# Fitting a minibinder to a helical face of a bacterial catalase

The surface covered by this binder was mostly helical, a stretch of aromatic and aliphatic side chains with positively charged residues at its edges. It belonged to a bacterial catalase, possibly just one domain of the protein, and the binder was a 72-residue minibinder with three helices.

Target sequence: MYLLKYLKYVLRHKWYVMLACFQHGLIWRGITHDLSKLRSSEFFPYAWYFYGPEPNTRDESGYYKPTDTGDKAFDFAWLLHQKRNRHHWQFWVLPEDGGGVKVLEMKENDRVEMVCDWIGAGMAISGRRTVRPWWDANRHKMQLHPDTEGWIERWVEMQAKGG

Starting binder sequence: QDELSPEEEELVAFLSRSPGVLIVVRRLRGSGDPESREKIRELYRLVVAGFRRLFGDDDPFGFDFIREVFFN

Predicted complex (target, then binder):
Amino acid sequence: MYLLKYLKYVLRHKWYVMLACFQHGLIWRGITHDLSKLRSSEFFPYAWYFYGPEPNTRDESGYYKPTDTGDKAFDFAWLLHQKRNRHHWQFWVLPEDGGGVKVLEMKENDRVEMVCDWIGAGMAISGRRTVRPWWDANRHKMQLHPDTEGWIERWVEMQAKGG
Amino acid sequence: QDELSPEEEELVAFLSRSPGVLIVVRRLRGSGDPESREKIRELYRLVVAGFRRLFGDDDPFGFDFIREVFFN
């Protein structure tokens, strides 16, 4: 039962991201978006985490609520997901040997897929495509290269004005 | 998963066909002739019917989004 519920959610989310990518000229990325979620190393830990006995880890906007529940299998699956998918901003954060971090600029197609992912998540969870409220509330939690952040702000502004 | 329920099979079928439909629609929009526009409308009706069957009628923003992809 819970595996089917998760599968339906993943595929509906993937469908909306594909639509958003298509609108932005990203055909292949839309088709292949988040295929890693179907790998057993991600699929089963995610399904258990969101649809298992204690399934309440999303905030009111429907995005992940980063609460440490002690679920090591999910933590590792989440790490794998971030490292496997260039459209997640965490992929571009480089921990250095000296203990600091270097934040790399996301490439154009990767950041376009990222905003498409945000659109799709909004559609799948709340039925809304506009990203401004979520972006304003959560941008300070991300580590973004200044040029990437500037691009996102301009894109969010254009989306809000319909263009 | 070794065995899919009828609902899972229908969902996989819809998702397997959708990329091809969207690619065809993009190509047809590029041509701009009346026959292409009528074909786009036909494909739109099929996608909307499939989406409604799988996900229900309670996602009006989803139907608006599909319409935008097909016609805008």

All structures and outcomes here were computed, not measured, so experiments could tell a different story.

In the starting model, binder helix 1 ran from the target's Leu4 past Trp15 to Phe22 and Ile27. Helix 2 lay against the target's Lys8, Arg12, Trp15 and Tyr16, while helix 3 reached Leu19, Met123 and Arg129. Each design was built on the running best and compared with it, and changes were carried forward only when a design became the new running best.

## 1. F51Y

F51Y left predicted binding about the same. The binder's Phe51 had packed against the target's Trp15 and Tyr16, and tyrosine offered the same ring with an added hydroxyl. This design could not be placed reliably on the target, so the hydroxyl's role was unclear. The starting design remained the running best.

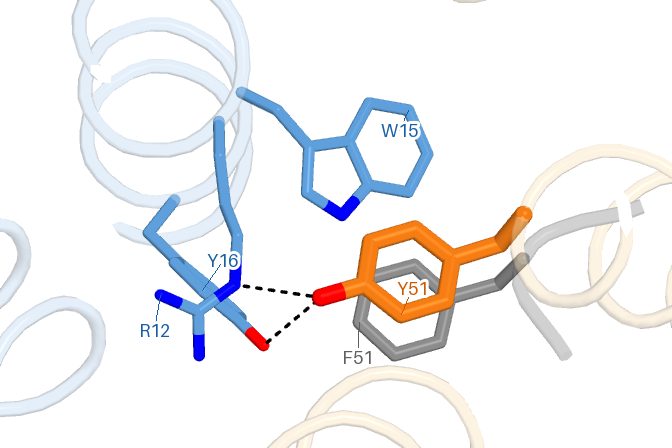
F51Y beside the target's Arg12, Trp15 and Tyr16, with the old side chain in gray, the new one in orange and target residues in blue. The close-ups each come from a single predicted structure, whose polar contacts are dashed; the discussion ignores those that don't recur across predictions.

## 2. E8D/L54F/F65R

E8D/L54F/F65R ranked worse, with no dependable pose. The binder's Glu8 had rested on the target's Leu4, and its Leu54 had only grazed Lys8. Binder Phe65 had been nestled among the target's Tyr16, Leu19, Ala20, Ile119, Met123 and Arg129. A positive charge in that largely oily pocket, next to another arginine, was a plausible problem, though the other changes could have contributed.

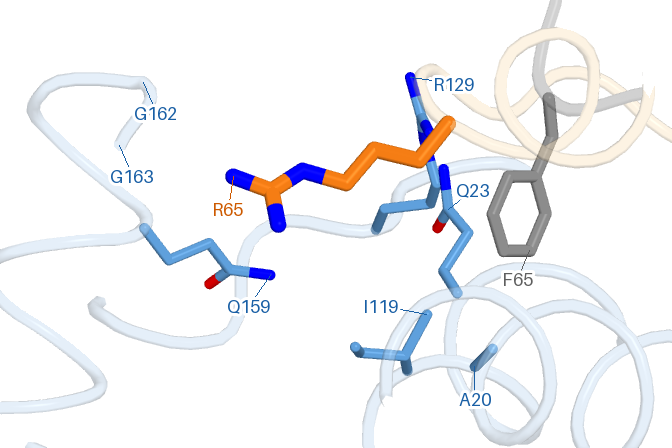
F65R overlaid on the earlier design's pose, near the target's Ala20, Gln23, Ile119 and Arg129.

## 3. V47S/D59I/F65Q

V47S/D59I/F65Q was predicted to weaken binding, and its position on the target was uncertain. Serine replaced the binder valine that had packed on the target's Trp15. Isoleucine could not reproduce binder Asp59's salt bridge to the target's Arg12 or its hydrogen bond to Tyr16. Glutamine took the aromatic ring away from position 65. Any of these could have accounted for the loss.

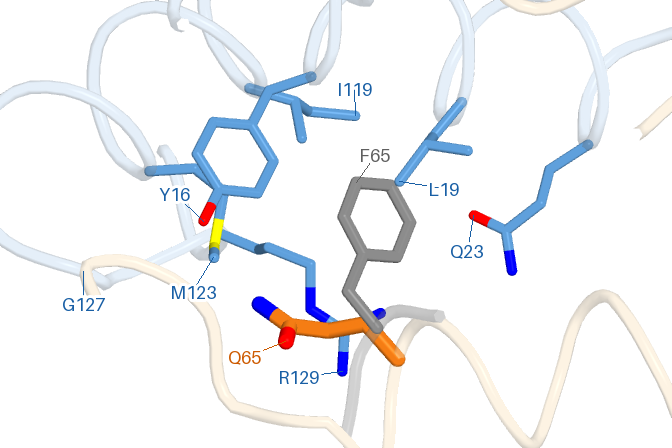
F65Q overlaid on the earlier design's pose, with the target's Tyr16, Leu19, Ile119 and Met123.

## 4. E8A/L15I

E8A/L15I was predicted to bind far better and became the running best. The binder's Leu15 had packed on the target's Leu11, whereas Ile15 reached both Leu11 and Trp15. Binder Ala8 only brushed the target's Leu4, on which glutamate had packed.

Isoleucine branches closer to the backbone, which may have suited the space beside the tryptophan, and alanine generally favors a helix. Still, these modest shifts did not fully explain so large a gain, and neither change was tested alone.

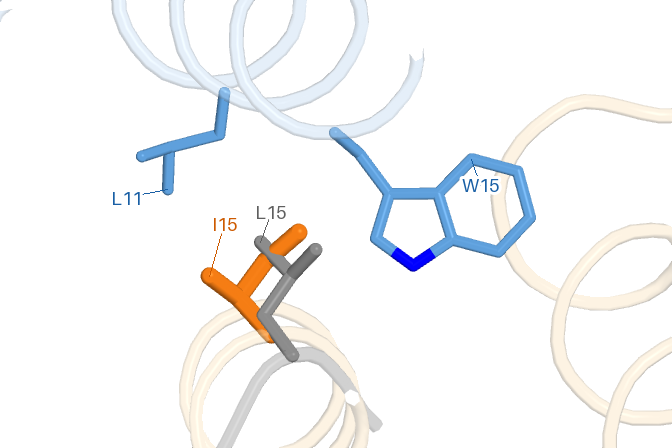
L15I next to the target's Leu11 and Trp15.

## 5. V47L/L54F/E68V

V47L/L54F/E68V was computed to be unfavorable. Binder Leu47 still packed on the target's Trp15, but Phe14, elsewhere on the binder, lost its contact with that ring. The backbone hydrogen bond from binder position 54 to the target's Lys8 dwindled to a light touch. Binder Val68 gave up glutamate's packing and salt bridge with the target's Arg129 and merely skimmed Gln23. The lost polar contacts at both edges may have shared the blame.

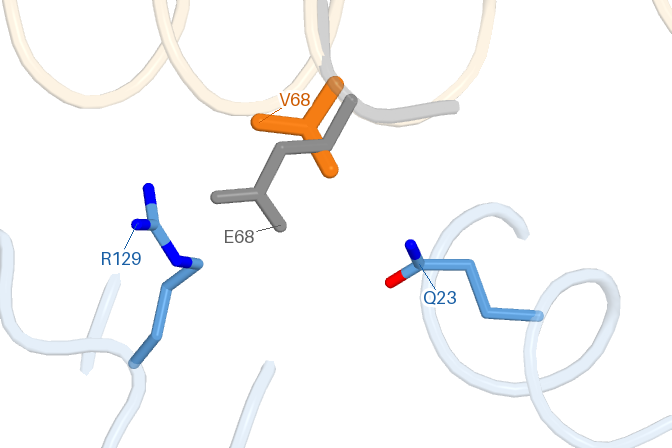
E68V alongside the target's Gln23 and Arg129.

## 6. F61E

F61E was predicted to strengthen binding, and it joined E8A/L15I in the running best. The binder's Phe61 had packed on the target's Arg129. Glutamate kept that contact, added a salt bridge to the same arginine, and lay against Met123 and Gly127.

The gain came even though binder Ser18 stopped packing on the target's Trp15. This edge seemed to suit a flexible acid, whose short hydrocarbon stretch could pack while its tip paired with a positive charge.

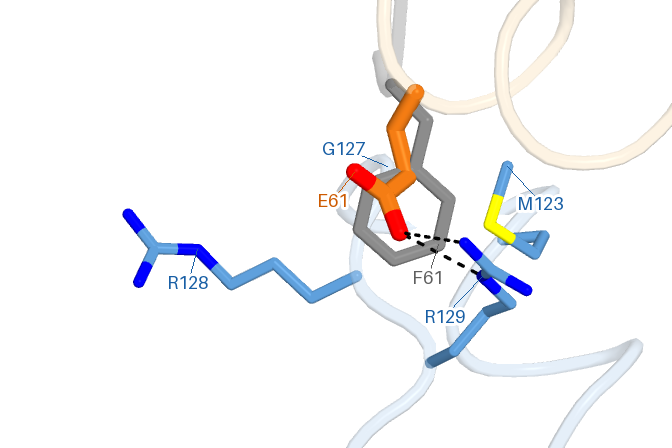
F61E with the target's Met123, Gly127, Arg128 and Arg129.

## 7. F14M/E61V/F65D

F14M/E61V/F65D brought a large predicted loss and yielded no trustworthy pose. Methionine replaced the binder ring that had leaned on the target's Trp15, and valine removed the acid just paired with the target's Arg129. Aspartate put a short, charged side chain where binder Phe65 had filled the pocket. Burying a charge is usually costly, but its effect could not be separated from the rest.

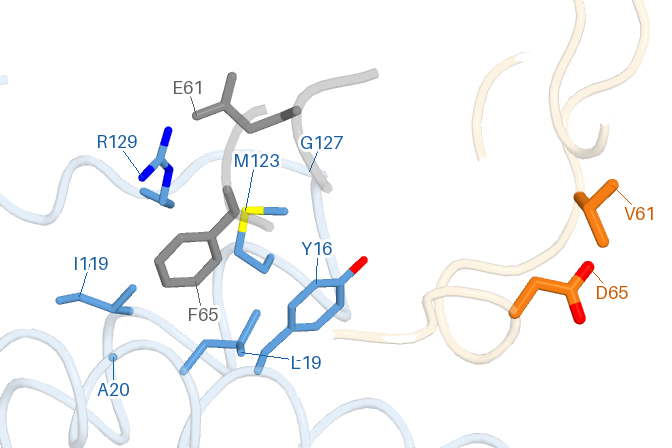
F65D and E61V overlaid on the earlier design's pose, near the target's Tyr16, Leu19, Met123 and Arg129.

## 8. P19A/L22A/I23M

P19A/L22A/I23M ranked far worse. Binder Ala19 kept proline's contact with the target's Ile31 but lost Met18. Binder Ala22 still reached the target's Phe22 but lost Met18 and Leu19, and binder Met23 shifted from the target's Phe22 and Ile27 to Ile31. Together, the changes thinned the packing at this end of helix 1, probably leaving hydrophobic target surface poorly covered.

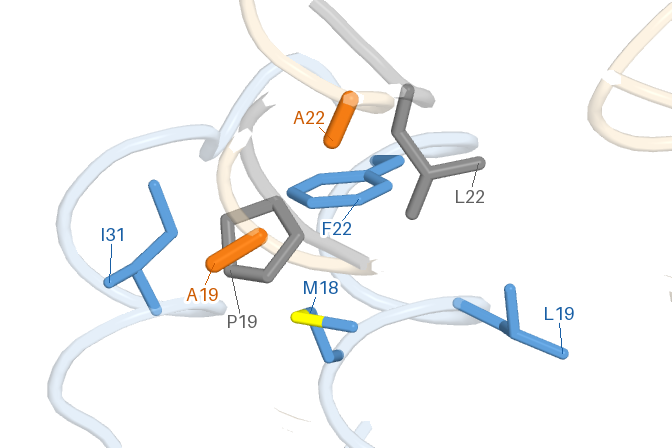
P19A and L22A facing the target's Met18, Leu19, Phe22 and Ile31.

## 9. L11I/G62A/F65W

L11I/G62A/F65W was computed to be favorable, and all three changes entered the running best. Binder Trp65 preserved phenylalanine's hydrophobic contacts and formed a hydrogen bond with the target's Gln23, which the old ring had only packed against. Binder Ala62 settled onto the target's Tyr16, where glycine had hardly made contact. Binder Ile11 held on to the target's Lys8 and Leu11 but let go of Leu7.

Elsewhere, binder Ser18 packed on the target's Trp15 again, while binder Leu22 lost the target's Leu19 and binder Asp59 lost its hydrogen bond to Tyr16. A larger ring with a hydrogen bond donor plausibly suited the pocket and its polar rim, but the credit belonged to the set.

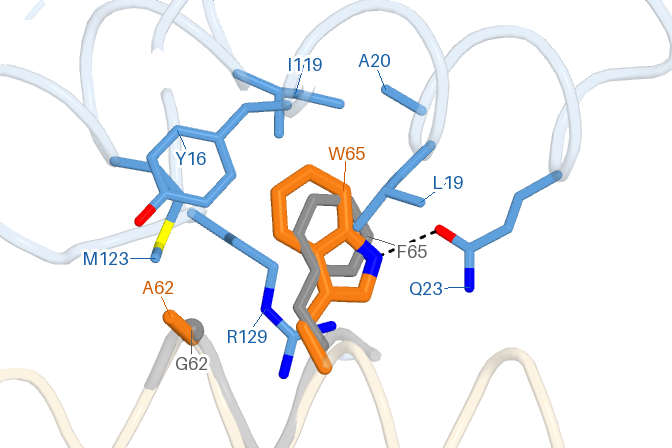
F65W and G62A among the target's Tyr16, Leu19, Gln23, Ile119 and Met123.

## 10. F55Q

F55Q was predicted to bind much worse. The binder's Phe55 had packed on the target's Lys8 and Arg12, but glutamine reached only Arg12. Binder Leu54 also lost its backbone hydrogen bond to Lys8, and renewed contact between binder Leu22 and the target's Leu19 did not compensate. Lysine and arginine have long hydrocarbon stems, and a flat ring probably supported them better than a polar amide could.

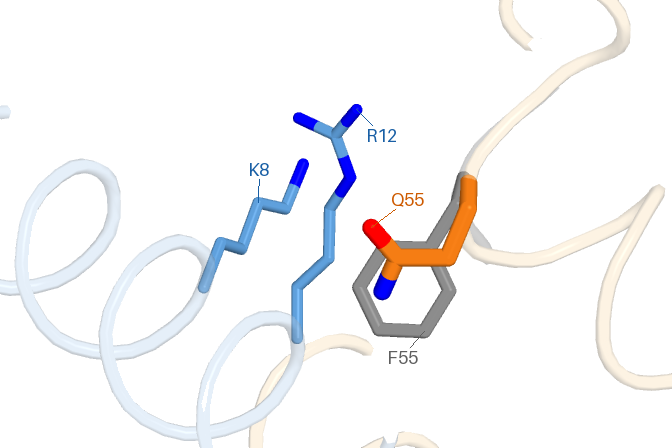
F55Q beside the target's Lys8 and Arg12.

## 11. L22Y

With L22Y, the design ranked worse. The binder's Leu22 had packed on the target's Met18 and Phe22. Tyrosine stayed on Phe22, hydrogen-bonded to its backbone and reached Ile27, but left Met18. Binder Ser18 and Ile23 also lost their packing on the target's Trp15 and Ile27, respectively. The bulkier ring apparently disturbed its neighbors more than the new bond could repay.

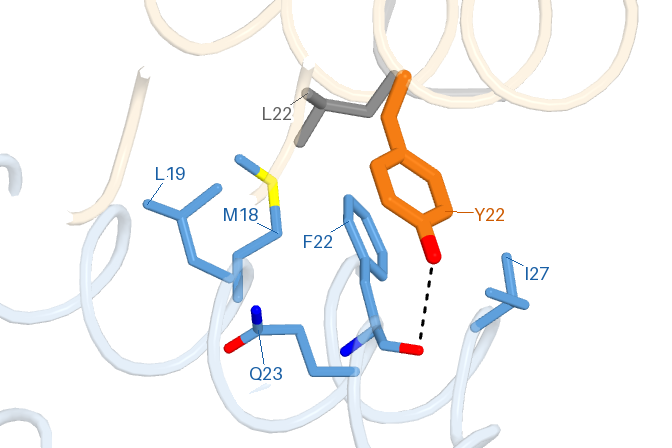
L22Y near the target's Met18, Phe22 and Ile27.

## 12. S18G/F51Y

S18G/F51Y came out as a predicted loss. The binder's Ser18 had hydrogen-bonded to the target's Trp15 and packed on both Trp15 and Met18, whereas glycine made only glancing contact. Binder Tyr51 kept the ring's packing and added a hydrogen bond to the target's Tyr16. Glycine, which also tends to loosen helices, was the likelier cause.

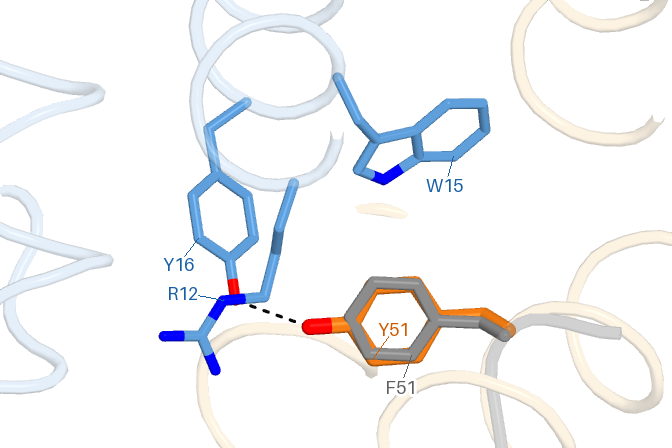
F51Y with the target's Arg12, Trp15 and Tyr16.

## 13. I23V/G56E

I23V/G56E was computed to be strongly unfavorable, and no convincing pose emerged. Valine shortened a binder side chain that had packed on the target's Phe22 and Ile27. Binder Gly56 had made no lasting target contact, but it sat in a loop, where glycine can adopt backbone angles that are difficult for glutamate. Either explanation was possible.

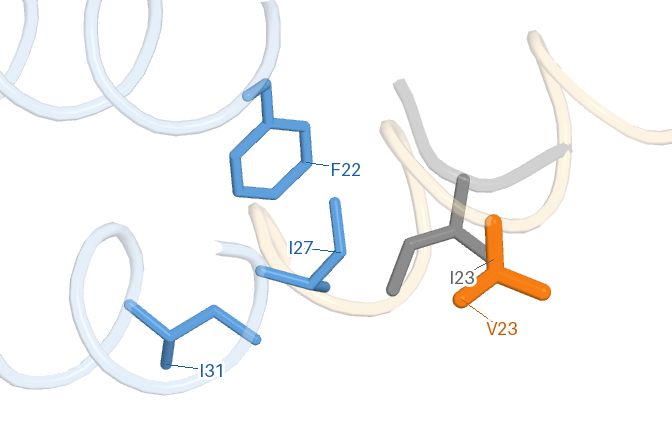
I23V overlaid on the earlier design's pose, by the target's Phe22, Ile27 and Ile31.

## 14. F51Y

F51Y, now made alone on the running best, ranked about level with it and was not carried forward. Binder Tyr51 kept its packing on the target's Trp15 and Tyr16 and hydrogen-bonded to Arg12 and Tyr16, while binder Ala62 lost contact with Tyr16. The new bonds may simply have replaced bonds to water. This neutral result also pointed to S18G as the source of the loss in design 12.

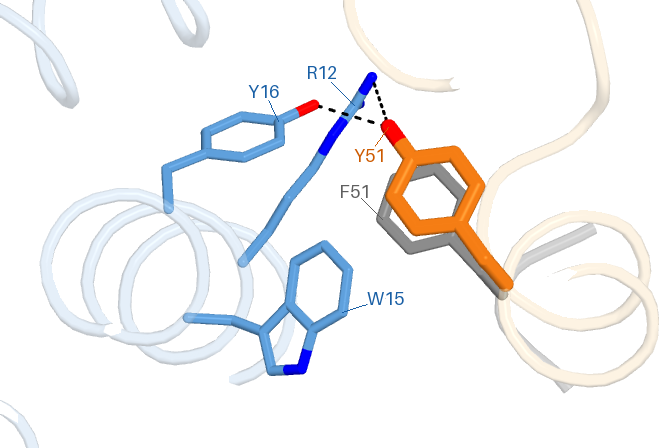
F51Y against the target's Arg12, Trp15 and Tyr16.

## 15. F51G

F51G was predicted to weaken binding sharply. Without its ring, binder position 51 had no stable contact with the target, and binder Leu54 lost its backbone hydrogen bond to the target's Lys8. Binder Asp57 gained a salt bridge to the target's Arg12 and a hydrogen bond to Tyr16, and binder Leu22 regained the target's Leu19, but these were not enough. The ring shared by phenylalanine and tyrosine appeared to be what mattered, although glycine may also have destabilized helix 2.

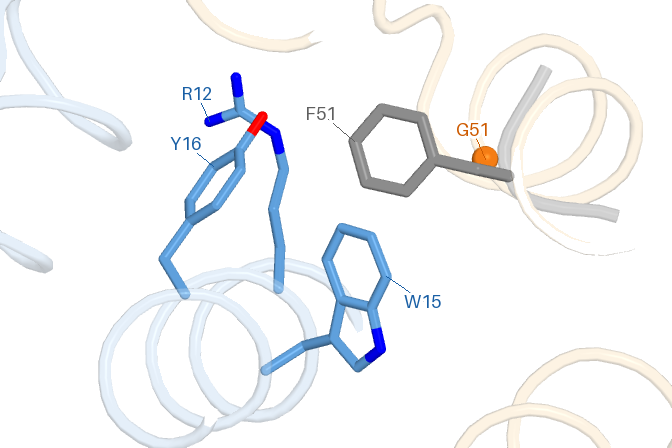
F51G opposite the target's Arg12, Trp15 and Tyr16.

## 16. F14H/E68L/V69A

F14H/E68L/V69A ranked far worse and could not be positioned with confidence. Histidine made the binder ring beside the target's Trp15 more polar, and leucine removed binder Glu68's charge pairing with the target's Arg129. Alanine trimmed binder Val69, which had packed on the target's Leu19 and Gln23. As in design 5, losing Glu68 accompanied a predicted loss, but again in company with other changes.

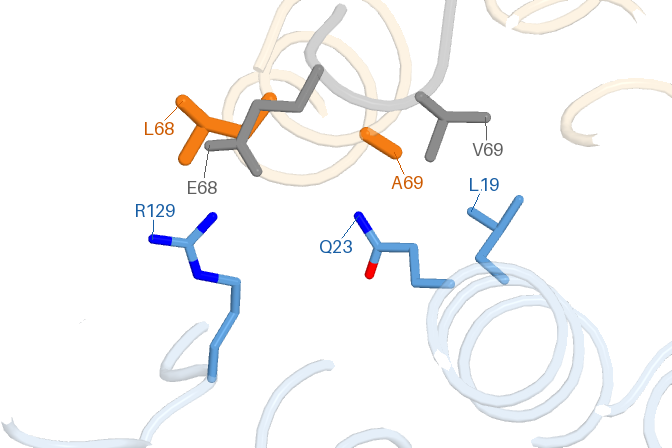
V69A and E68L overlaid on the earlier design's pose, near the target's Leu19, Gln23 and Arg129.

## 17. R27A/F51Y

R27A/F51Y made little difference to predicted binding, so the running best stood. Binder position 27 had no persistent target contact as either arginine or alanine, which probably explained its tolerance. Binder Tyr51 behaved as in design 14, hydrogen-bonding to the target's Arg12 and Tyr16 while binder Ala62 slipped off Tyr16.

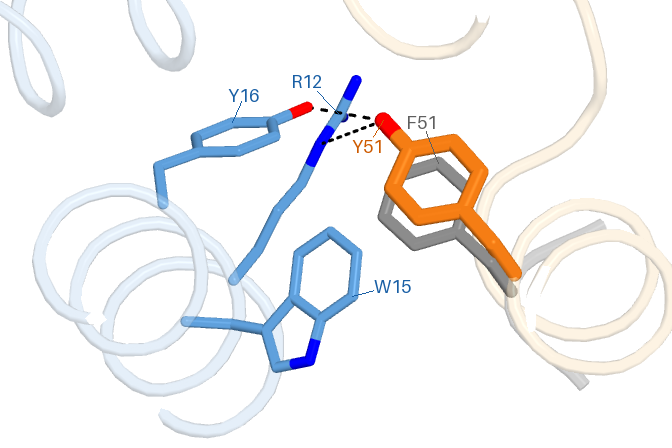
F51Y near the target's Arg12, Trp15 and Tyr16.

## 18. S16L/F51Y

S16L/F51Y was computed to be roughly neutral and was set aside. Neither serine nor leucine at binder position 16 engaged the target consistently. Binder Tyr51 kept its packing and hydrogen-bonded to the target's Tyr16, binder Ala62 lost that tyrosine, and binder Leu22 picked up the target's Leu19. These small exchanges seemed to cancel out.

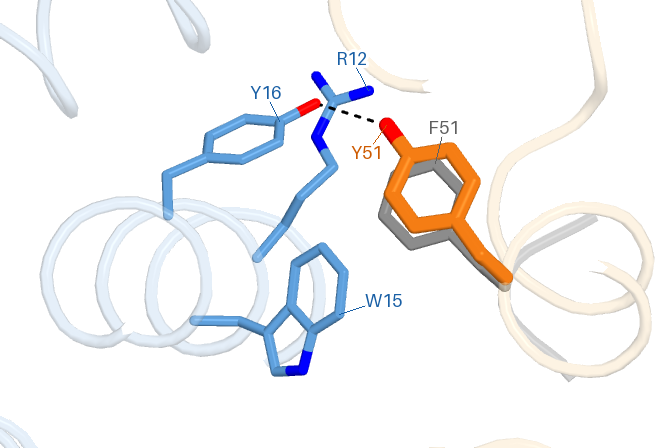
F51Y next to the target's Arg12, Trp15 and Tyr16.

## 19. I11T/L54R/F55W

I11T/L54R/F55W was predicted to bind far worse, with its placement left in doubt. All three binder positions had contacted the target's Lys8. Threonine added polarity where isoleucine had also packed on the target's Leu11, arginine brought a like charge toward Lys8, and tryptophan enlarged the ring against Lys8 and Arg12. Weaker packing, repulsion or crowding could each have contributed.

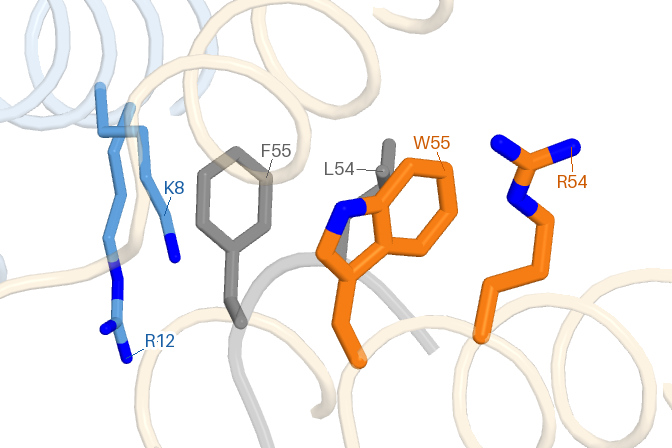
L54R and F55W overlaid on the earlier design's pose, beside the target's Lys8 and Arg12.

## What this target wants from a binder

The overall best was design 9, carrying E8A/L11I/L15I/F61E/G62A/F65W. It ranked far better than the start, and its interface was predicted with confidence.

Final binder sequence: QDELSPEAEEIVAFISRSPGVLIVVRRLRGSGDPESREKIRELYRLVVAGFRRLFGDDDPEAFDWIREVFFN

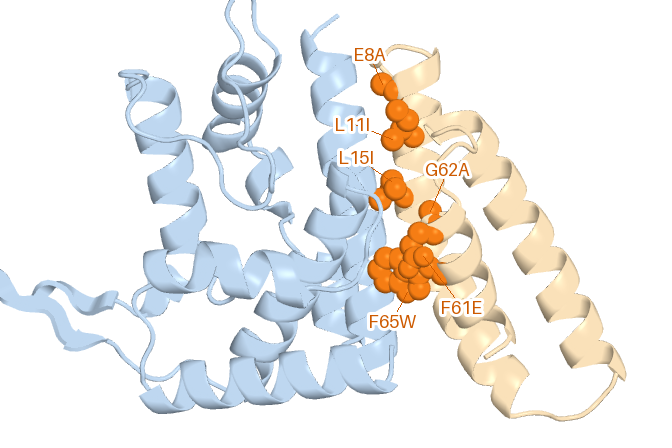
The final complex, with the target in pale blue, the binder in pale orange and side chains that differ from the start as orange spheres.

The predictions favored close hydrophobic packing around the target's Trp15 and Tyr16, supplied by binder Phe14, Ile15, Val47, Ala62, Ile66 and a phenylalanine or tyrosine at 51. Binder Ser18 added a hydrogen bond to Trp15. Trp65 filled the neighboring pocket, with Val69 beside it. Along helix 1, they favored the nonpolar Ile11, Pro19, Leu22 and Ile23, with leucine preferred to tyrosine at 22.

At the positively charged edges, the predictions favored binder Phe55 against the target's Lys8 and Arg12, and acids nearby: binder Glu7 paired with Lys8, Asp59 with Arg12, and Glu61 and Glu68 with Arg129. Of these acids, only Glu61 was tested by a single change.

The clearest things to avoid were glycine at binder position 51 or 18 and glutamine at 55. Designs with arginine, glutamine or aspartate at 65, or smaller side chains at 19, 22 or 23, also ranked worse, though always alongside other changes. Extra hydrogen bonds alone brought no predicted gain at 22 or 51, so the predictions favored securing the packing first and matching charges at the rim.